# Shaping a nanobody against a Hymenobacter thioredoxin

A tryptophan sits in a loop just ahead of the paired cysteines of our target, a thiol-disulfide isomerase/thioredoxin from Hymenobacter.

Target sequence: MPVTKATDADFQQLLQDNEKVVVKYYADWCGNCRLFSPKFKRLAEAHEGIAFLDVNAETSPEARKLASVTNLPFFAVFRNGELVETVAASKEEAVASLISRLN

Starting nanobody (VHH): EVQLVESGGGVVQPGGSLRLSCAASGFTLSLHPMAWYRQAAGIERELIASIYLFGDTKYVDSVKGRFTISRDNSENTMYLQMNSLRAEDTGLYYCARYDSVTNEYSYWGQGTLVTVSS

Predicted complex (target, then binder):
């Protein structure tokens, strides 16, 4: 699945339209976020049936607030529009573990 | 070099107030989660207040409503406003910076002592 850019304009709709959602929160100044981007793409390609979203935490504060973003990069998983779990991590293994919570 | 220097501790009566400061150097304070810990004699340090990258805050129940964590990005300084102080608030107060590589608070200041007694 391709990674979808989401903003406050469509974030809620994307959560409602997809049973399982993984969100990566980033900012343009965040080097670790940039380094994680290819890892996030690989995770998206490995997980059919899950929507993978990229959200700029600076320009989409409402989407940021729904997950209570503490640091960057930050990851949240949603099921049926509800927040399930989050992690503030730069390691792919931590994010893969988070995604498994949607099973 | 990352440095954190706490100040503002002292002796105060129950019901009184103190404001603690944590001056940061060697990094931009607002780009990292920051926290205040306190340590009473013979006890492990306890996290009491946190401020996150985008300004959200969290507190332990024992200080909620009495303590306020804040920061001033132009001064590269974090604060803890402590009101309605109680004897059980006595202890050594540390500021700490989160390390996203280790996923824990791993940079510490030397601490500032707060004594609440009549």
């Amino acid at each position: 699945m391709p990674v979808t850019k989401a903003t406050d304009a469509d974030f809620q709709q994307l959560l409602q339209d997809n049973e399982k959602v993984v969100v990566k929160y980033y900012a343009d100044w965040c080097g670790n976020c940039r380094l994680f981007s290819p890892k996030f793409k690989r995770l998206a390609e490995a997980h059919e049936g899950i929507a993978f979203l990229d959200v700029n935490a600076e320009t989409s504060p409402e989407a940021r607030k729904l997950a209570s973003v503490t640091n960057l990069p930050f990851f949240a998983v949603f099921r049926n529009g509800e927040l399930v779990e989050t992690v503030a991590a730069s390691k792919e293994e931590a994010v893969a573990s988070l995604i498994s919570r949607l099973n | 070099e990352v440095q954190l220097v706490e100040s503002g501790g002292g002796v105060v009566q129950p019901g009184g107030s103190l404001r603690l400061s944590c001056a940061a150097s060697g990094f931009t304070l607002s780009l990292h989660p920051m926290a205040w810990y306190r340590q009473a004699a013979g006890i492990e340090r306890e996290l009491i207040a946190s401020i996150y990258l985008f300004g959200d805050t969290k507190y332990v129940d024992s200080v909620k409503g009495r303590f306020t964590i804040s920061r001033d990005n132009s001064e590269n300084t974090m604060y803890l406003q402590m009101n309605s102080l109680r004897a059980e608030d006595t202890g050594l107060y540390y500021c700490a910076r989160y390390d996203s590589v280790t996923n824990e608070y791993s940079y510490w200041g030397q601490g500032t002592l707060v004594t609440v007694s009549s």

All structures and outcomes here are computed, so experiments might show something different. Residues are numbered sequentially along each chain, without an antibody numbering scheme. Each step makes its replacements in the baseline, the best binder so far, and CDR1, CDR2 and CDR3 are the binder's antigen-binding loops.

## CDR1 and CDR2

Step 1 puts isoleucine in place of both Leu31 and Leu53, and binding is predicted to improve greatly. The starting design has no reliable placement on the target, whereas this variant settles with Ile31 of CDR1 and Ile53 of CDR2 against target Trp29. Ile53 also meets target Asn71 and Leu72, and its backbone forms a hydrogen bond with that of target Thr70. Isoleucine branches closer to the backbone than leucine, which may steady the loops while offering the indole ring a nonpolar surface. Neither replacement can be credited alone, and both enter the baseline.

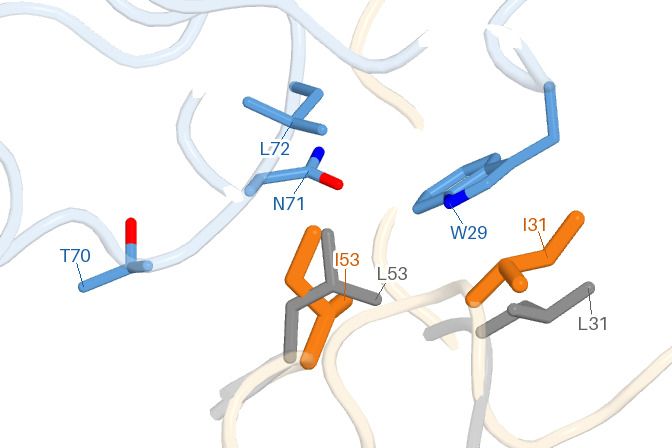
Isoleucine in place of Leu31 and Leu53, with old side chains gray, new ones orange, and target Trp29, Thr70, Asn71 and Leu72 blue. Dashes in these pictures mark polar contacts in a single prediction; some don't hold up in repeat predictions, and the text doesn't count them.

In step 2, with methionine in place of Ile31 and leucine in place of Pro33, the binder's modelled hold is weaker. Met31 still lies against target Trp29, but Leu33 meets target Thr70 where proline met Asn71, and the binder shifts. Its Phe54 gains target Trp29 and loses Val69, while its Asp56 forms a salt bridge with target Arg64. Binder Ile53 loses both its Trp29 contact and its backbone hydrogen bond, which may outweigh those gains. The baseline stays.

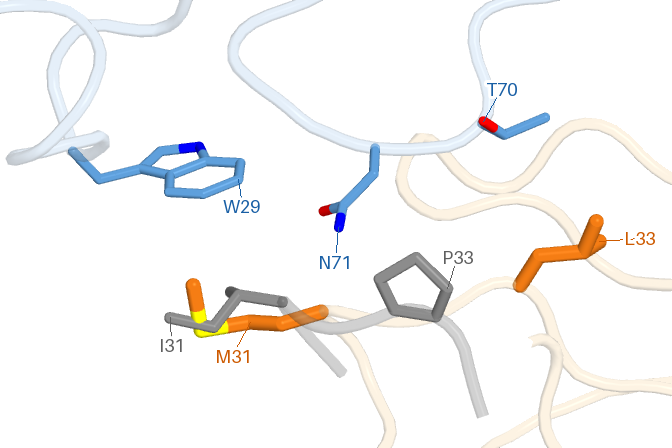
Methionine in place of Ile31 and leucine in place of Pro33, beside target Trp29, Thr70 and Asn71.

In step 3, histidine in place of Ile53 and tyrosine in place of Ser100 sharply reduce predicted binding. In the baseline, Ile53 nestles among target Trp29, Asn71 and Leu72, while Ser100 of CDR3 only grazes Asn71. The variant has no dependable pose. A polar ring may fit poorly where isoleucine sat, or tyrosine may crowd CDR3, and neither is kept.

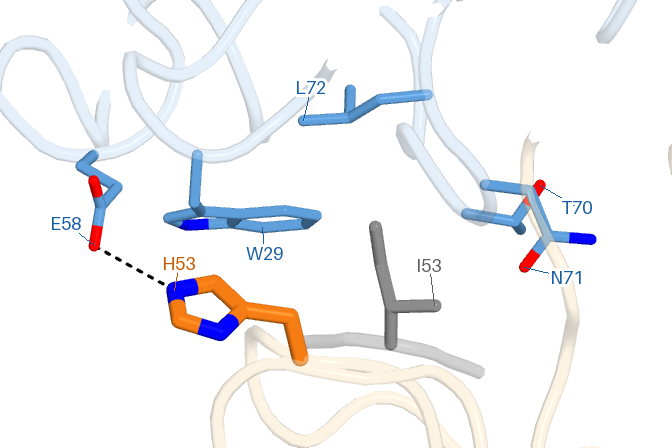
Histidine in place of Ile53, near target Trp29, Thr70, Asn71 and Leu72.

## Around target Thr70 and Asn71

With serine in place of Pro33 and arginine in place of Tyr52, the binder of step 4 is expected to hold the target far less firmly. Pro33 and Tyr52 rest on target Asn71 and Thr70, respectively, but the variant cannot be placed with confidence. Exchanging two rings for more flexible, polar residues plausibly removes a surface that fits this target loop. The baseline stands.

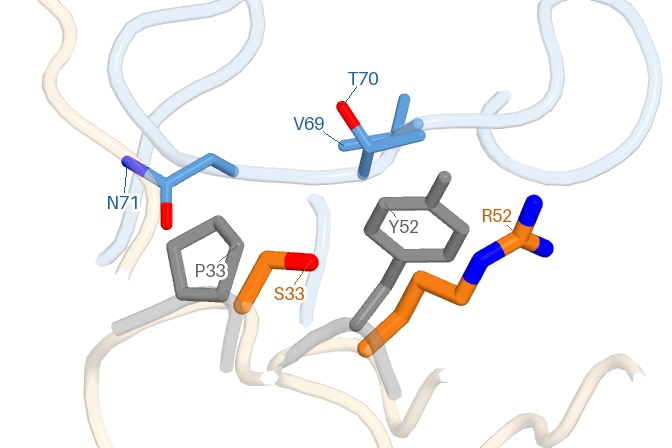
Serine in place of Pro33 and arginine in place of Tyr52, with target Val69, Thr70 and Asn71.

Once step 5 puts isoleucine in place of Met34 and aspartate in place of Tyr52, the predicted hold loosens greatly. Met34 has no consistent target contact, Tyr52 covers target Thr70, and the variant finds no settled position. A short carboxylate is probably a poor substitute for a broad ring, although Ile34 could also disturb the nanobody's own packing. Both are dropped.

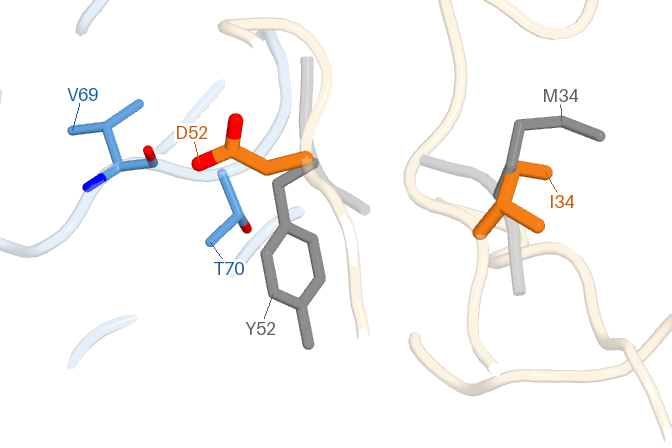
Aspartate in place of Tyr52 and isoleucine in place of Met34, with target Val69 and Thr70.

Step 6 tries leucine in place of Tyr98 and arginine in place of Asn103, and computed binding is severely compromised. Leu98 brushes target Asn71 much as tyrosine does. Where Asn103 scarcely reaches target Ala88, arginine lies against Ala88 and Ala89 and forms a hydrogen bond to the Ala88 backbone. These contacts do not explain the loss, a reminder that added contact need not improve a design. The baseline is retained.

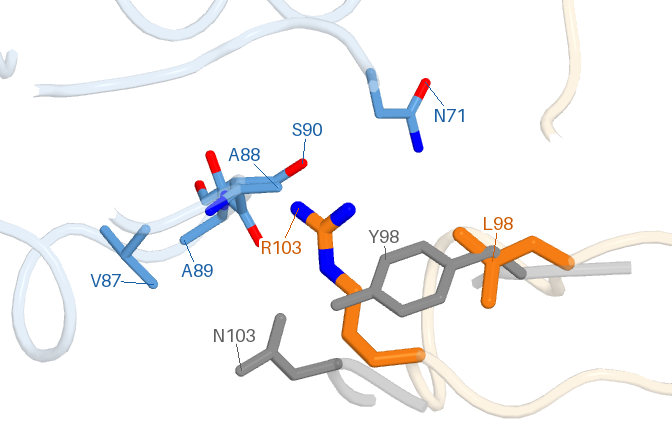
Arginine in place of Asn103 and leucine in place of Tyr98, near target Asn71, Ala88 and Ala89.

In the step 7 variant, with asparagine in place of Pro33 and aspartate in place of Ser100, the modelled hold is much weaker. Baseline Pro33 sits against target Asn71, which Ser100 touches lightly, but the variant yields no trustworthy pose. As in step 4, losing proline may relax a useful CDR1 shape, though a second replacement again clouds the inference. Neither goes forward.

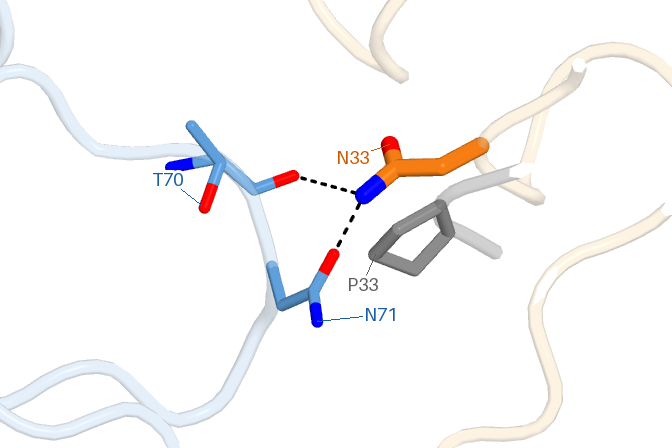
Asparagine in place of Pro33, beside target Thr70 and Asn71.

In step 8, aspartate in place of Tyr52 and leucine in place of Ile53 greatly reduce expected binding. The baseline pair spans target Trp29 and the stretch from Thr70 to Leu72, whereas the variant has no reliable placement. Leucine preserves size and hydrophobicity, so any cost it carries would probably come from shape, but the aspartate could account for the whole loss. The baseline remains that of step 1.

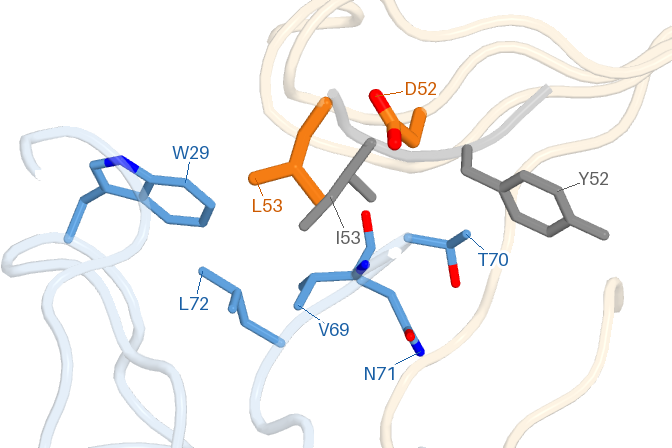
Leucine in place of Ile53 and aspartate in place of Tyr52, with target Trp29, Thr70, Asn71 and Leu72.

## The CDR2 aromatics and the other loops

With tyrosine in place of Phe54 and glutamate in place of Tyr98, the binder of step 9 is predicted to hold the target more firmly. Phe54 lies among target Ala57, Arg64, Val69 and Leu72. Tyrosine gives up Leu72 but adds packing and a hydrogen bond with target Glu58. Glu98, like its predecessor, only skims target Asn71, yet nearby binder Ser100 gains backbone hydrogen bonds to target Asn32 and Ser90. The benefit could come from the new hydroxyl, a better-seated CDR3, or both. Tyr54 and Glu98 join the baseline.

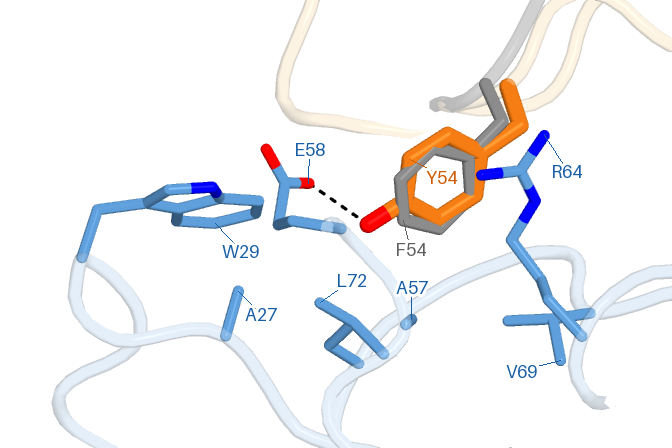
Tyrosine in place of Phe54, among target Ala57, Glu58, Arg64, Val69 and Leu72.

When step 10 puts phenylalanine in place of Ile31 and leucine in place of Tyr52, the computed hold loosens sharply. The new residues keep the old partners, target Trp29 and Thr70 respectively, but binder Ser100 loses its backbone bond to target Ser90. Touching the same residue does not guarantee the same fit: leucine lacks tyrosine's flat face, and phenylalanine adds bulk. Both are set aside.

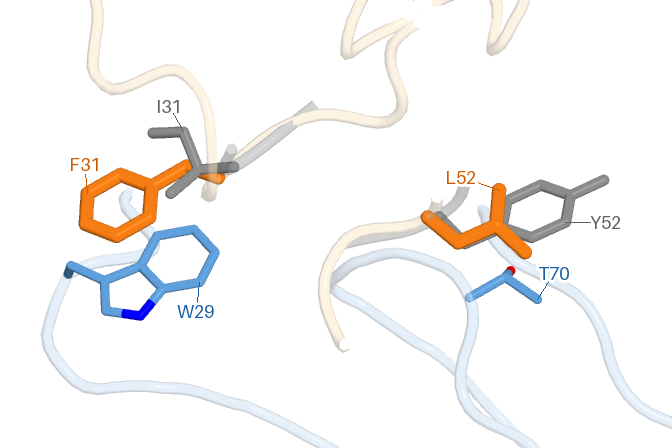
Phenylalanine in place of Ile31 and leucine in place of Tyr52, with target Trp29 and Thr70.

Step 11 combines leucine in place of Tyr52 with serine in place of Asn103, and binding is predicted to suffer badly. Tyr52 leans on target Thr70, while Asn103 makes only glancing contact with target Asn71, Ala88, Ala89 and Ser90. No convincing pose emerges for the variant. Leu52, shared with step 10, is the likelier cause, suggesting that hydrophobicity alone is insufficient there. The baseline is unchanged.

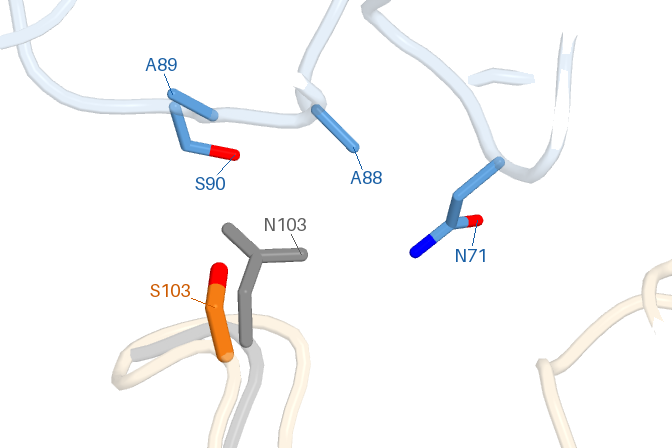
Serine in place of Asn103, with the variant laid onto the earlier design's pose, near target Asn71, Ala88, Ala89 and Ser90.

In step 12, with aspartate in place of Tyr52 and phenylalanine in place of Tyr54, the expected hold is far weaker. The baseline's packing on target Thr70 and hydrogen bond to target Glu58 give way to an uncertain placement. Since Phe54 is compatible with the pose of step 1, suspicion falls mainly on Asp52. The variant is discarded.

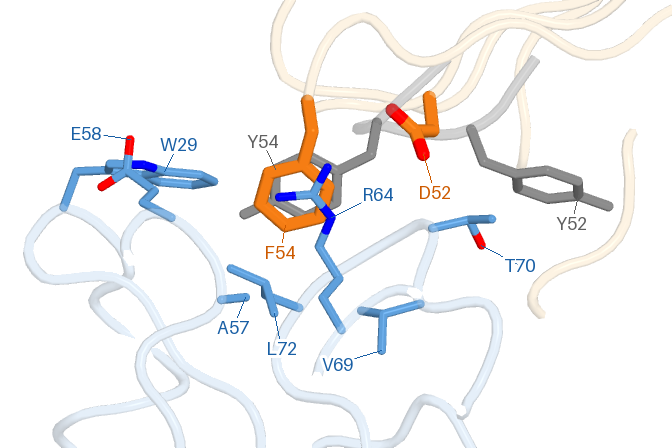
Phenylalanine in place of Tyr54 and aspartate in place of Tyr52, near target Glu58, Arg64, Val69 and Thr70.

In step 13, histidine in place of Ile31 and phenylalanine in place of Tyr54 boost predicted binding. His31 keeps the contact with target Trp29, where its ring may suit the indole. Phe54 gives up target Glu58 and regains Leu72, still touching Ala57, Arg64 and Val69. The hydrogen bond to Glu58 therefore appears dispensable, although the effects of the two replacements cannot be separated. This variant becomes the baseline, retaining Ile53 and Glu98.

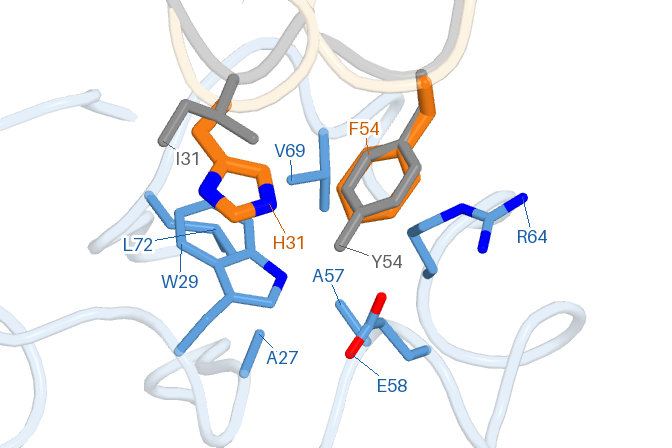
Phenylalanine in place of Tyr54 and histidine in place of Ile31, with target Trp29, Ala57, Glu58, Arg64, Val69 and Leu72.

## The centre and rim of the interface

With serine in place of Ile53 and leucine in place of Phe54, the binder of step 14 is modelled as holding far less firmly. Ile53 bridges target Trp29 and the Thr70 loop, and Phe54 fills the adjoining patch around target Val69 and Leu72. The variant has no well-defined pose. Both side chains shrink, probably removing too much nonpolar surface from the centre, and neither replacement is kept.

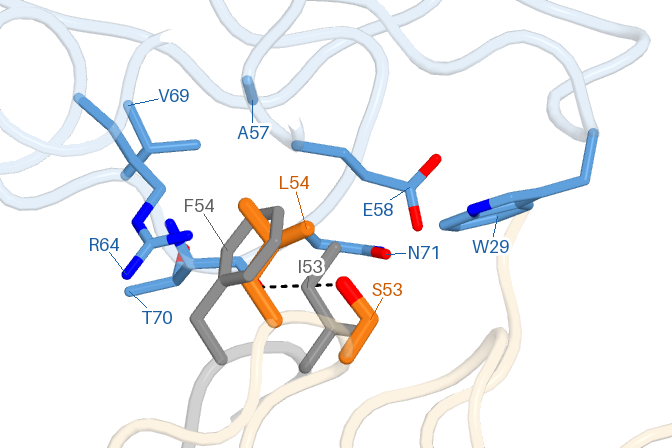
Leucine in place of Phe54 and serine in place of Ile53, near target Trp29, Ala57, Arg64, Val69 and Thr70.

When step 15 puts arginine in place of His31 and aspartate in place of Ser100, the predicted hold stays about the same. Arginine takes over the packing on target Trp29, perhaps because it too offers a flat group. Ser100's backbone bond to target Asn32 gives way to faint contacts between Asp100 and target Asn32 and Ser90. Unless opposing effects cancel, both replacements are tolerated, which points toward Asn33 as the trouble in step 7, albeit on a different baseline. His31 and Ser100 stay.

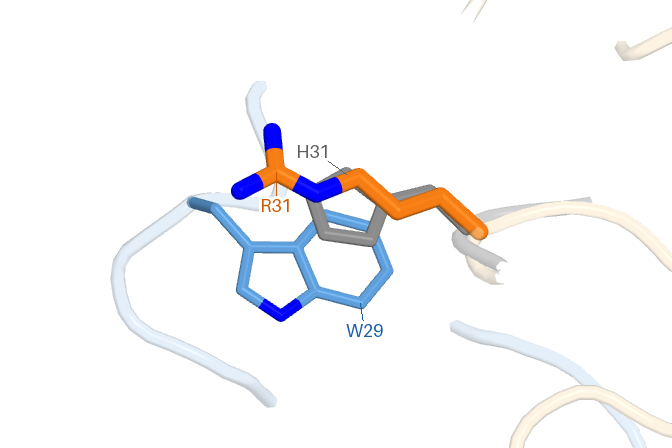
Arginine in place of His31, beside target Trp29.

Step 16 sets aspartate in place of Tyr52 and tyrosine in place of Glu98, and computed binding is greatly impaired. Asp52 still reaches target Thr70, but with a much smaller, charged side chain. In the current baseline Glu98 forms a hydrogen bond with target Asn71, which tyrosine merely brushes. Either change could contribute, and the baseline stands.

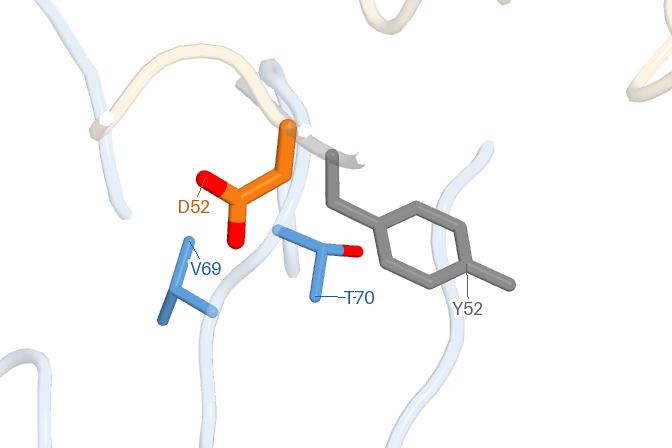
Aspartate in place of Tyr52, beside target Val69 and Thr70.

In the step 17 variant, with asparagine in place of both Tyr52 and Ser100, the modelled hold is much weaker. Asn52 keeps contact with target Thr70, and binder Asn103 gains packing on target Ala88. Asn100 lacks serine's backbone bond to target Asn32 and only grazes Asn32 and Ser90. A similar loss is tolerated in step 15, so the missing tyrosine ring is the likelier cause, even with no charge introduced. Neither replacement is adopted.

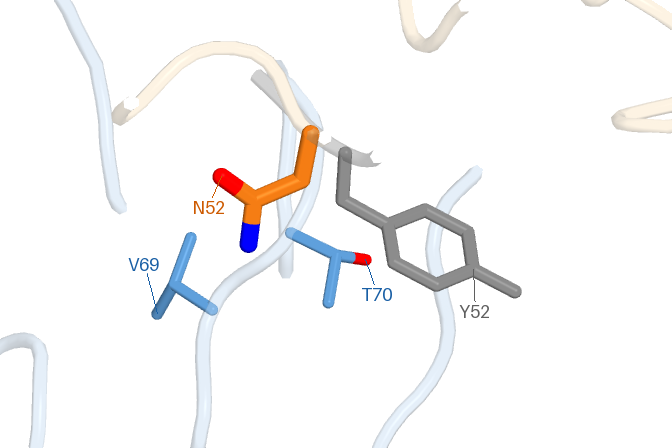
Asparagine in place of Tyr52, beside target Val69 and Thr70.

## The interface as a whole

The best design in the series is that of step 13, predicted to bind far better than the start and modelled with a confident interface. It carries histidine in place of Leu31, isoleucine in place of Leu53 and glutamate in place of Tyr98.

Final sequence: EVQLVESGGGVVQPGGSLRLSCAASGFTLSHHPMAWYRQAAGIERELIASIYIFGDTKYVDSVKGRFTISRDNSENTMYLQMNSLRAEDTGLYYCAREDSVTNEYSYWGQGTLVTVSS

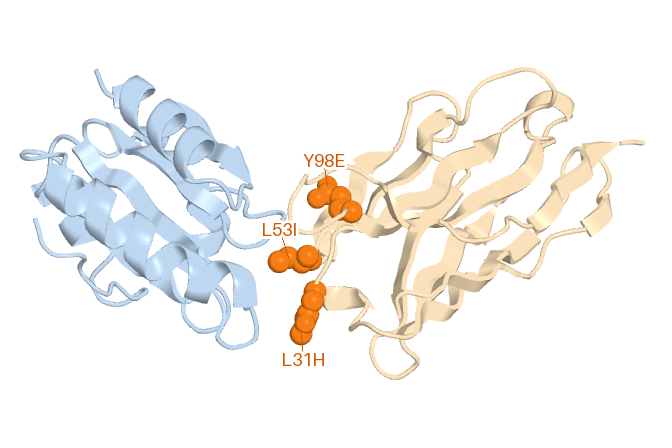
The final complex, with the target pale blue, the binder pale orange, and side chains that differ from the start as orange spheres.

Against this target, the predictions favor a closely packed CDR2. Binder Tyr52 covers target Thr70, while binder Ile53 fits among target Trp29, Asn71 and Leu72 and pairs its backbone with Thr70. An aromatic ring at binder position 54, phenylalanine or tyrosine, meets target Ala57, Arg64 and Val69.

In CDR1, they favor Pro33 against target Asn71 and a side chain at position 31 that can lie on target Trp29. Histidine serves in the best design, with arginine and isoleucine also accommodated. In CDR3, the favored arrangement is polar, with Glu98 hydrogen-bonded to target Asn71 and Ser100 making a backbone bond to target Asn32, though the latter appears less critical.

Because the replacements come in pairs, each single-position preference is an inference. The most consistent is to keep binder Tyr52, since every variant with aspartate, asparagine, leucine or arginine there is predicted to bind far worse. The predictions also argue against replacing Pro33, exchanging Ile53 for leucine or a polar residue, removing the ring at position 54, or giving up central packing for new contacts at the rim.